# An antibody Fv against a pyridoxamine 5'-phosphate oxidase family protein

The target is a pyridoxamine 5'-phosphate oxidase family protein, or one domain of it, from a Chloroflexota bacterium. Its site consists mostly of loops, with some strand and a short helical stretch.

Target sequence: MSNRLATAKNIWVATVRPDGRPHLAPVWFVTANGHWYFVTDPKSVKARNLHSNSRMALSLEDGNDPLVVEGEASPVQPSVEVIRLFKEKYDWDITTDTQYSKVYEVRVSRHLMGKE

Starting Fv: VH: EVQLQESGPSLVKPSQTLSLTCSVTGVSVSDQFWNWIRKFPGNKFEYMGYINQFGTLLYNPSLKSRISFTRDTSKNQFYLKLNSVTTEDTATYYCAISQLHIWGAGTTVTVSS VL: DVVMTQSPVSLPVSLGDQASISCRSSQSLLSDNGYNLLHWFLQKPGQSPKLLIYKASNLFSGVPDRFSGSGSGTDFTFKISRVEAEDLGVYFCFQTLYLPETFGGGTKLEIK

Here is the predicted structure of the unmutated complex.
Amino acid sequence: MSNRLATAKNIWVATVRPDGRPHLAPVWFVTANGHWYFVTDPKSVKARNLHSNSRMALSLEDGNDPLVVEGEASPVQPSVEVIRLFKEKYDWDITTDTQYSKVYEVRVSRHLMGKE
Amino acid sequence: EVQLQESGPSLVKPSQTLSLTCSVTGVSVSDQFWNWIRKFPGNKFEYMGYINQFGTLLYNPSLKSRISFTRDTSKNQFYLKLNSVTTEDTATYYCAISQLHIWGAGTTVTVSS
Amino acid sequence: DVVMTQSPVSLPVSLGDQASISCRSSQSLLSDNGYNLLHWFLQKPGQSPKLLIYKASNLFSGVPDRFSGSGSGTDFTFKISRVEAEDLGVYFCFQTLYLPETFGGGTKLEIK
């Protein structure tokens, strides 16, 4: 059985600005041990939004075969496994990235639609 | 291997728009984010900003009103436009990949009447 | 803007000497993930810049271990344990925590 999370290139991340306006942006991601991980620039809108409100949603790209979850994103130091998964999936050593240096762990609180 | 090369005019008149091209080989423009940096006379670098793999832009605020980055995935190139140049924009312009670990050779642009 | 102050501006050395370069930032570069977002580059004469050290103390791939970086917050140091001819050029620190990202003014490493 193929794992579409391992092959899906992007997710869309929904966050909330301090004034309540929504923000939606695509990111690269991996999954490990029931959690989702993405990396972003600490200077980005999504990083600022998550600083003030860790609640978020994320979605795969295909609305005809959707996967949508809600959860909370927390900054973490990535594990060896998470580093390896980003390297395998994207040929990206996230530890050397000087700009994309903020790693988020998403703990899912609710599956809104779809199956993995 | 990944290689970057800047190209464009070496001389631009004040008030004109500077247009530069970065040509990329060895990796797809759509798979990385791309930076522009310039070096002024006197060894002073200025980071100009990036365009990421999704087309998301980050500009140096001092340039935000004059600058735009775009890319063309079919040509594997990305671009800098800088409007309304003055002599203070005279510099060597570099493009660079992702973490700034691979840079182009640089292209020198003089703004002079 | 975050001001990056390097010293010295020029560092004359003999081959085999130890070299030490300081970079001070006007604001702390320690991120809330615990990383110091301060990096070191070398530009040799006639060449484009090369990344040497990322996140204050980590050697980039292929960089000789005679190079090292240290420091945290606002004060950072770059060292070469034994200078070789290929190390000559201008060294720059660079911060990526605050917009705009800013470079130091450079330190020219040269033979005395």

All structures and binding effects here are computed, not measured. Residues are numbered sequentially along each chain, and each design is compared with the reference, the best design up to that point.

## Light CDR3 and the region around target Lys43

Light T96H is predicted to destabilize the complex greatly. Light Thr96 hydrogen-bonds to target Lys43 and Thr98 and rests against the latter. Histidine keeps these contacts and reaches target Gln99, which loses its contact with heavy Tyr50. The ring may crowd this spot.

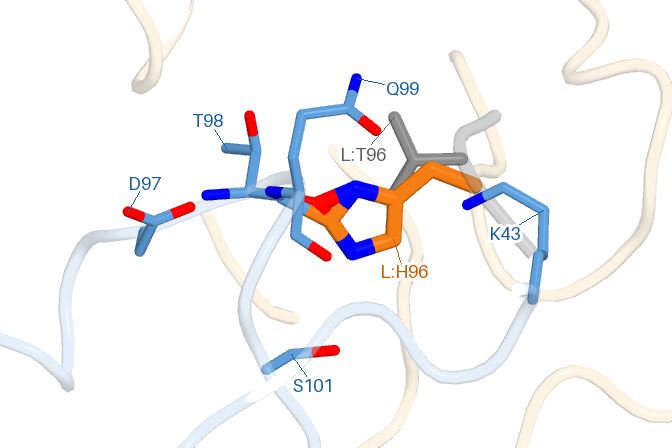
Light T96H near target Lys43, Thr98 and Gln99, with the old side chain gray, the new one orange and target residues blue. These views use one predicted model apiece and draw its polar contacts as dashes; a bond that most other predictions lack is treated as absent in the text.

With heavy L58F + light Y35F, predicted binding is weaker. Heavy Phe58 meets target Lys43 as leucine does. Light Phe35 still lies against target Gln77 but lacks the hydroxyl to hydrogen-bond with it. That loss is a plausible cost, though neither mutation is tested alone.

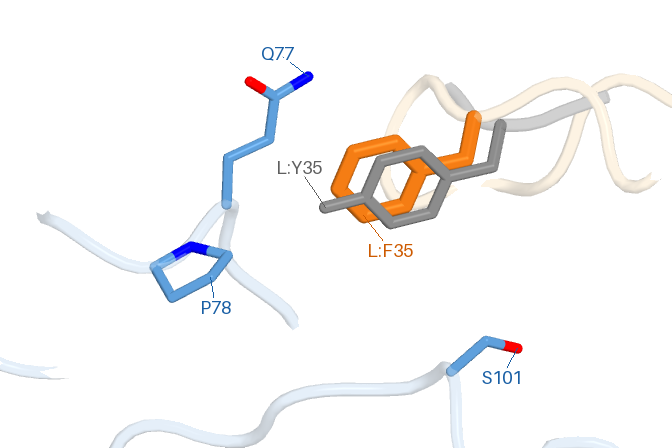
Light Y35F beside target Gln77 and Pro78.

Light Y98H gives a better predicted binder and becomes the reference. Both rings only graze target Lys43, so direct contacts do not explain the gain, although nearby light Thr96 now touches target Gln99.

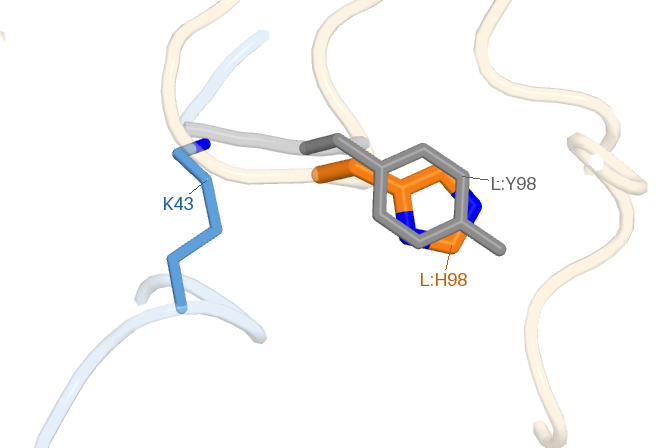
Light Y98H near target Lys43.

## Heavy CDR3 and the CDR1 loops

Heavy H101K is predicted to be helpful and is carried forward. Neither residue makes a lasting contact with the target. Elsewhere, heavy Asn35 gains a hydrogen bond to target Gln99 while light Thr96 loses touch with it, so the effect may be indirect.

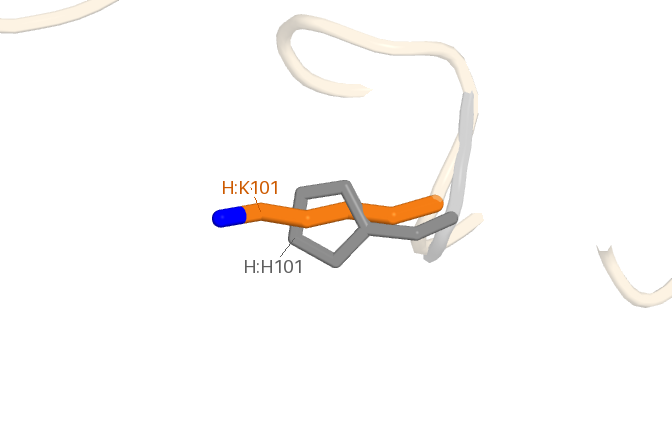
Heavy H101K, with no target residue close enough to draw.

For light D32I + L97W, predicted binding is far weaker, and the Fv cannot be placed reliably on the target. In the reference, light Asp32 touches target Pro75 and forms a salt bridge with target Lys102, while light Leu97 lies against target Pro42. Isoleucine cannot pair with a charge and tryptophan needs more room; either could be responsible.

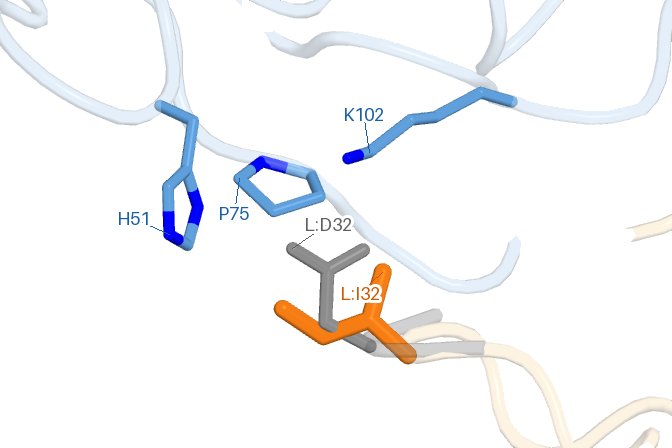
Light D32I near target Pro75 and Lys102.

Heavy F33V + light G34L leaves predicted binding about the same, and the reference stands. Heavy Val33 keeps the contact with target Tyr100, to which heavy Tyr50 gains a hydrogen bond. Light Leu34, like glycine, only brushes target Gln77.

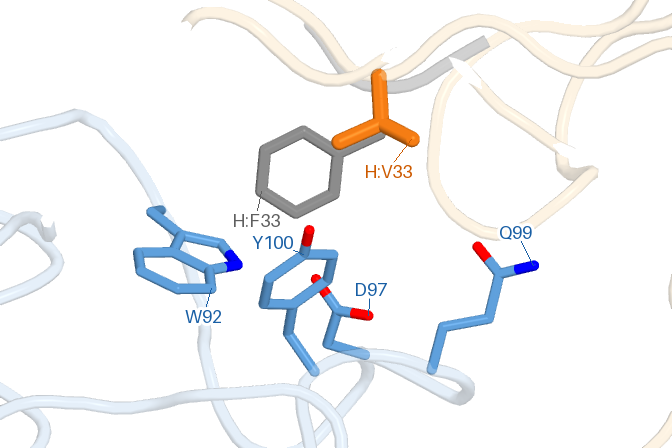
Heavy F33V near target Gln99 and Tyr100.

Light N33D + L99F makes a much poorer predicted binder. Light Asn33 hydrogen-bonds to the backbone of target Val76 and Val103 and, through its own backbone, to target Gln77. Aspartate retains only glancing contacts, perhaps because it lacks the amide's hydrogen-bond donor. Light Phe99 stays against target Lys43, but the heavy Asn35 bond to target Gln99 and the light Leu97 contact with target Pro42 disappear.

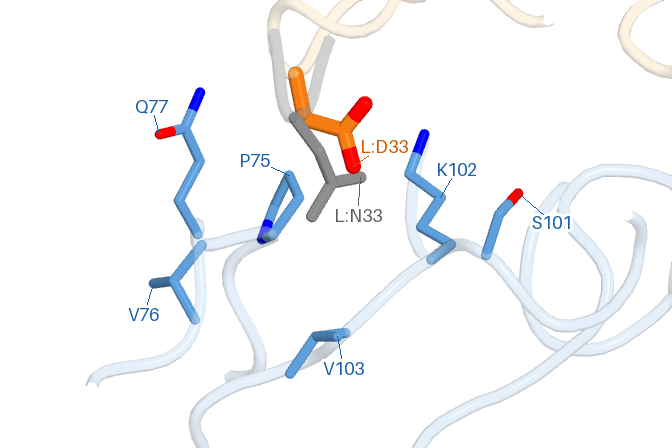
Light N33D beside target Val76, Gln77 and Val103.

Heavy Q99G is predicted to stabilize the complex and joins the reference. The glutamine hydrogen-bonds to target Thr96 and touches target Asp97. Glycine instead bonds through its backbone to target Thr98 and Gln99, and light Phe60 gains contact with target Thr96. Removing the side chain probably lets the main chain approach this target loop.

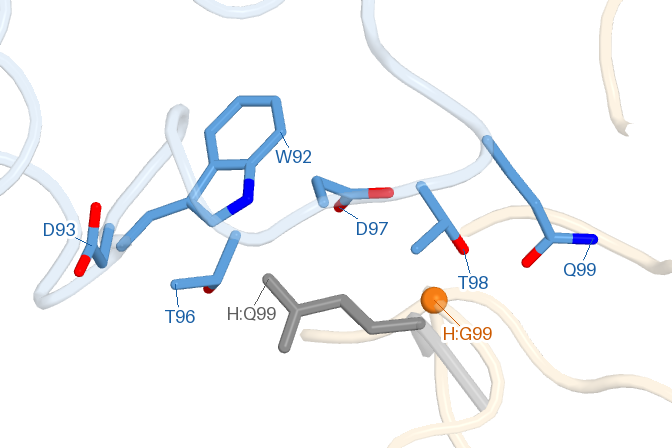
Heavy Q99G beside target Thr96, Asp97, Thr98 and Gln99.

## The flanks of the site and heavy CDR2

Light F60L is predicted to be harmless but no improvement, so phenylalanine stays. Leucine also rests on target Thr96, and heavy Lys101 gains a hydrogen bond to that threonine. An aromatic ring seems unnecessary here.

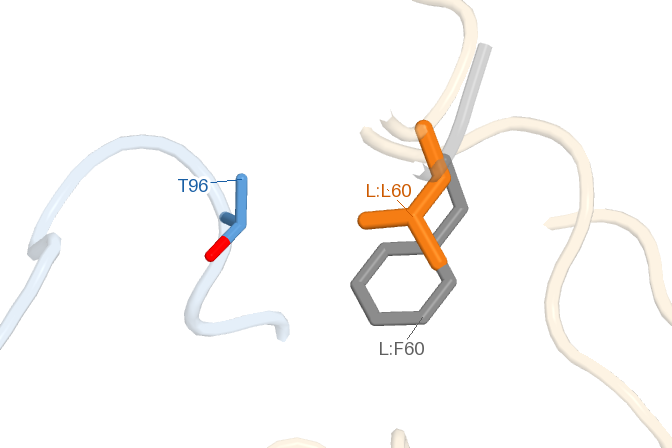
Light F60L next to target Thr96.

Light L99F on its own is predicted to be harmful. Both side chains lie against target Lys43, so the contacts offer no explanation; the rigid ring may fit less well. This mutation could account for part of the earlier loss with light N33D + L99F.

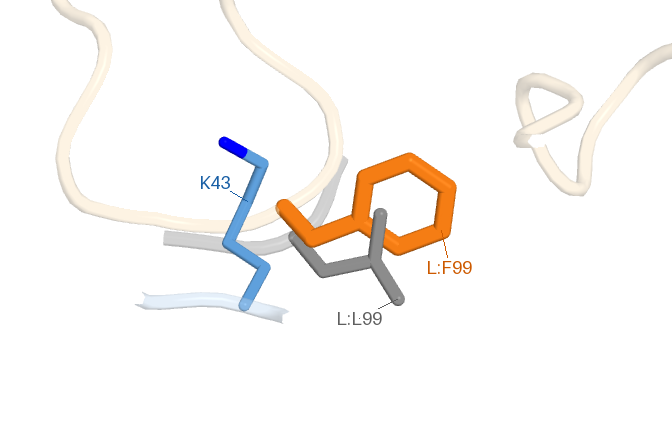
Light L99F next to target Lys43.

Predicted binding hardly changes with heavy D31T, which is not kept. The salt bridge to target Lys9 gives way to a faint contact with target Trp28. That charge pair appears to add little, as is common for salt bridges exposed to water.

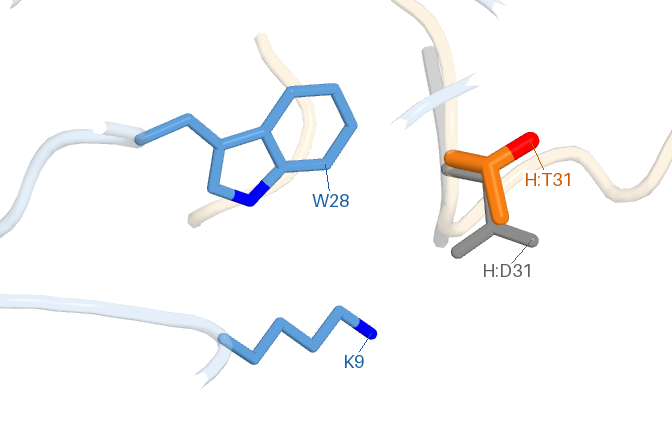
Heavy D31T near target Lys9 and Trp28.

Heavy N52G + F54T is predicted to be very harmful and yields no trustworthy binding arrangement. In the reference, heavy Asn52 hydrogen-bonds to target Tyr100, and heavy Phe54 covers target Asn10, Pro26, Val27 and Trp28. Glycine cannot make the side-chain bond and threonine is probably too small for that largely nonpolar patch, but their separate effects are unknown.

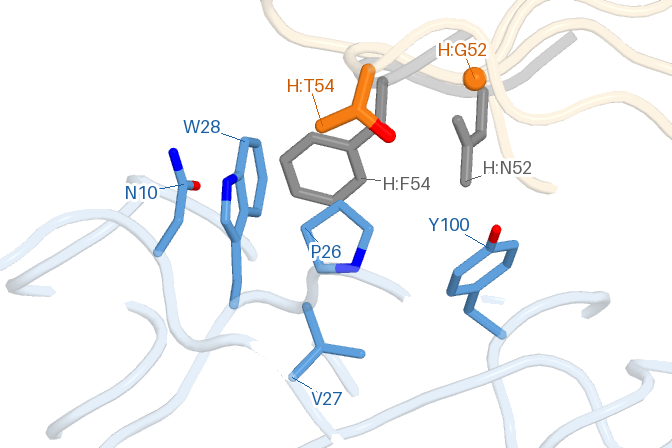
Heavy N52G + F54T, laid onto the reference pose, near target Pro26, Val27, Trp28 and Tyr100.

## The CDR1 loops and light CDR3

With heavy F33V + light G34I, predicted binding is stronger, and both mutations enter the reference. Heavy Val33 again touches target Tyr100, and heavy Tyr50 again bonds to it. Light Ile34 settles against target Pro75, Val76 and Gln77, while light Asn33 gives up its contacts there. Isoleucine may fit this surface better than the earlier leucine, but the reference has since acquired heavy Q99G, so the comparison does not isolate it.

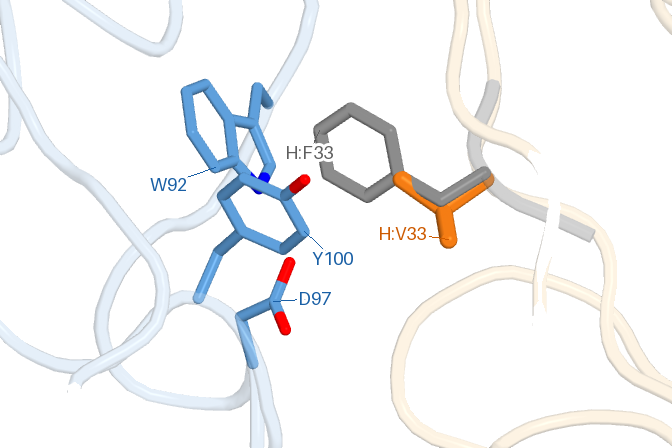
Heavy F33V near target Trp92, Asp97 and Tyr100.

Light L97Y makes little difference to predicted binding and is set aside. Tyrosine lies against target Pro42 as leucine does, suggesting room for a ring but no benefit from one.

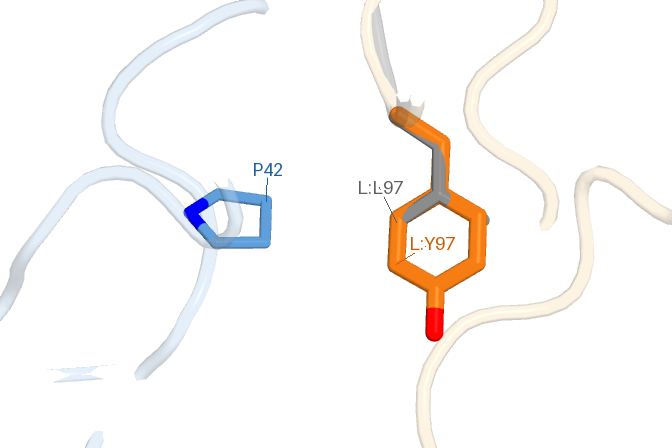
Light L97Y next to target Pro42.

Light T96R is a poorer predicted binder. Arginine keeps the backbone bond to target Lys43 and hydrogen-bonds to target Thr98 and Gln99. However, heavy Asn35 and Tyr47 lose their bonds to target Gln99, and heavy Tyr50 its bond to target Tyr100. As with histidine, a larger residue seems to disturb the heavy chain's contacts.

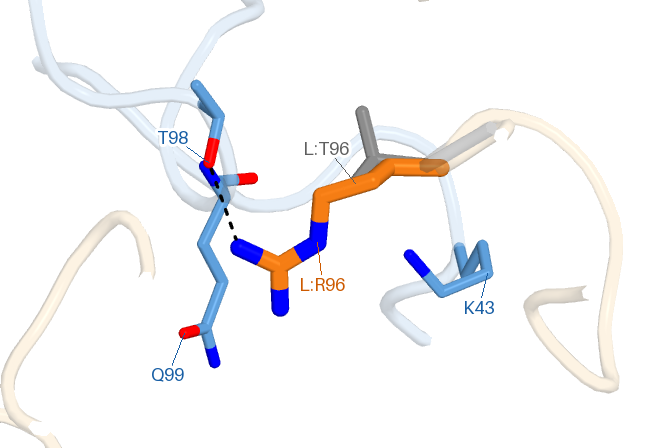
Light T96R near target Lys43, Thr98 and Gln99.

## The interface as a whole

The best design carries heavy F33V + Q99G + H101K and light G34I + Y98H. Its predicted binding is far stronger than that of the starting Fv, and its interface is modelled with confidence.

Final Fv: VH: EVQLQESGPSLVKPSQTLSLTCSVTGVSVSDQVWNWIRKFPGNKFEYMGYINQFGTLLYNPSLKSRISFTRDTSKNQFYLKLNSVTTEDTATYYCAISGLKIWGAGTTVTVSS VL: DVVMTQSPVSLPVSLGDQASISCRSSQSLLSDNIYNLLHWFLQKPGQSPKLLIYKASNLFSGVPDRFSGSGSGTDFTFKISRVEAEDLGVYFCFQTLHLPETFGGGTKLEIK

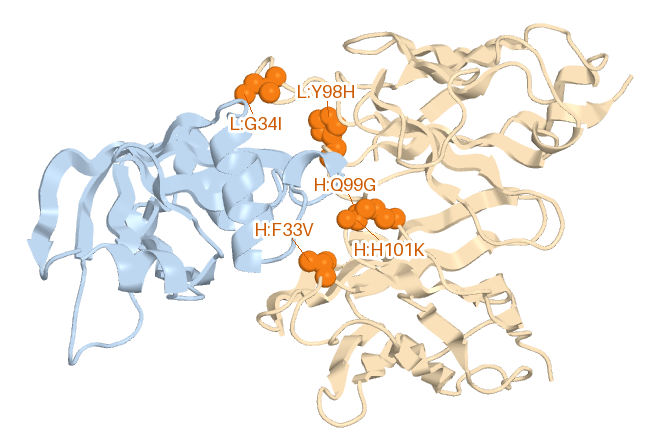
The final complex, with the target pale blue, the binder pale orange and the side chains that differ from the start as orange spheres.

The predictions favor a close, uncrowded fit around target Thr98, Gln99 and Tyr100. This means glycine at heavy 99 and threonine at light 96, with heavy Asn35, Tyr47, Tyr50 and Asn52 supplying hydrogen bonds. Heavy Lys101 and light His98 are preferred for less clear reasons.

On the flanks, they favor an aromatic at heavy 54 against target Trp28, an acid at light 32 facing target Lys102, and isoleucine at light 34 beside target Pro75 to Gln77, together with valine at heavy 33. These preferences all rest on paired mutations. Heavy 31, light 60 and light 97 tolerate the single substitutions tried.

The changes to avoid are bulky side chains at light 96, phenylalanine at light 99, shrinking heavy Asn52 and Phe54 together, and the combinations light D32I + L97W, light N33D + L99F and heavy L58F + light Y35F.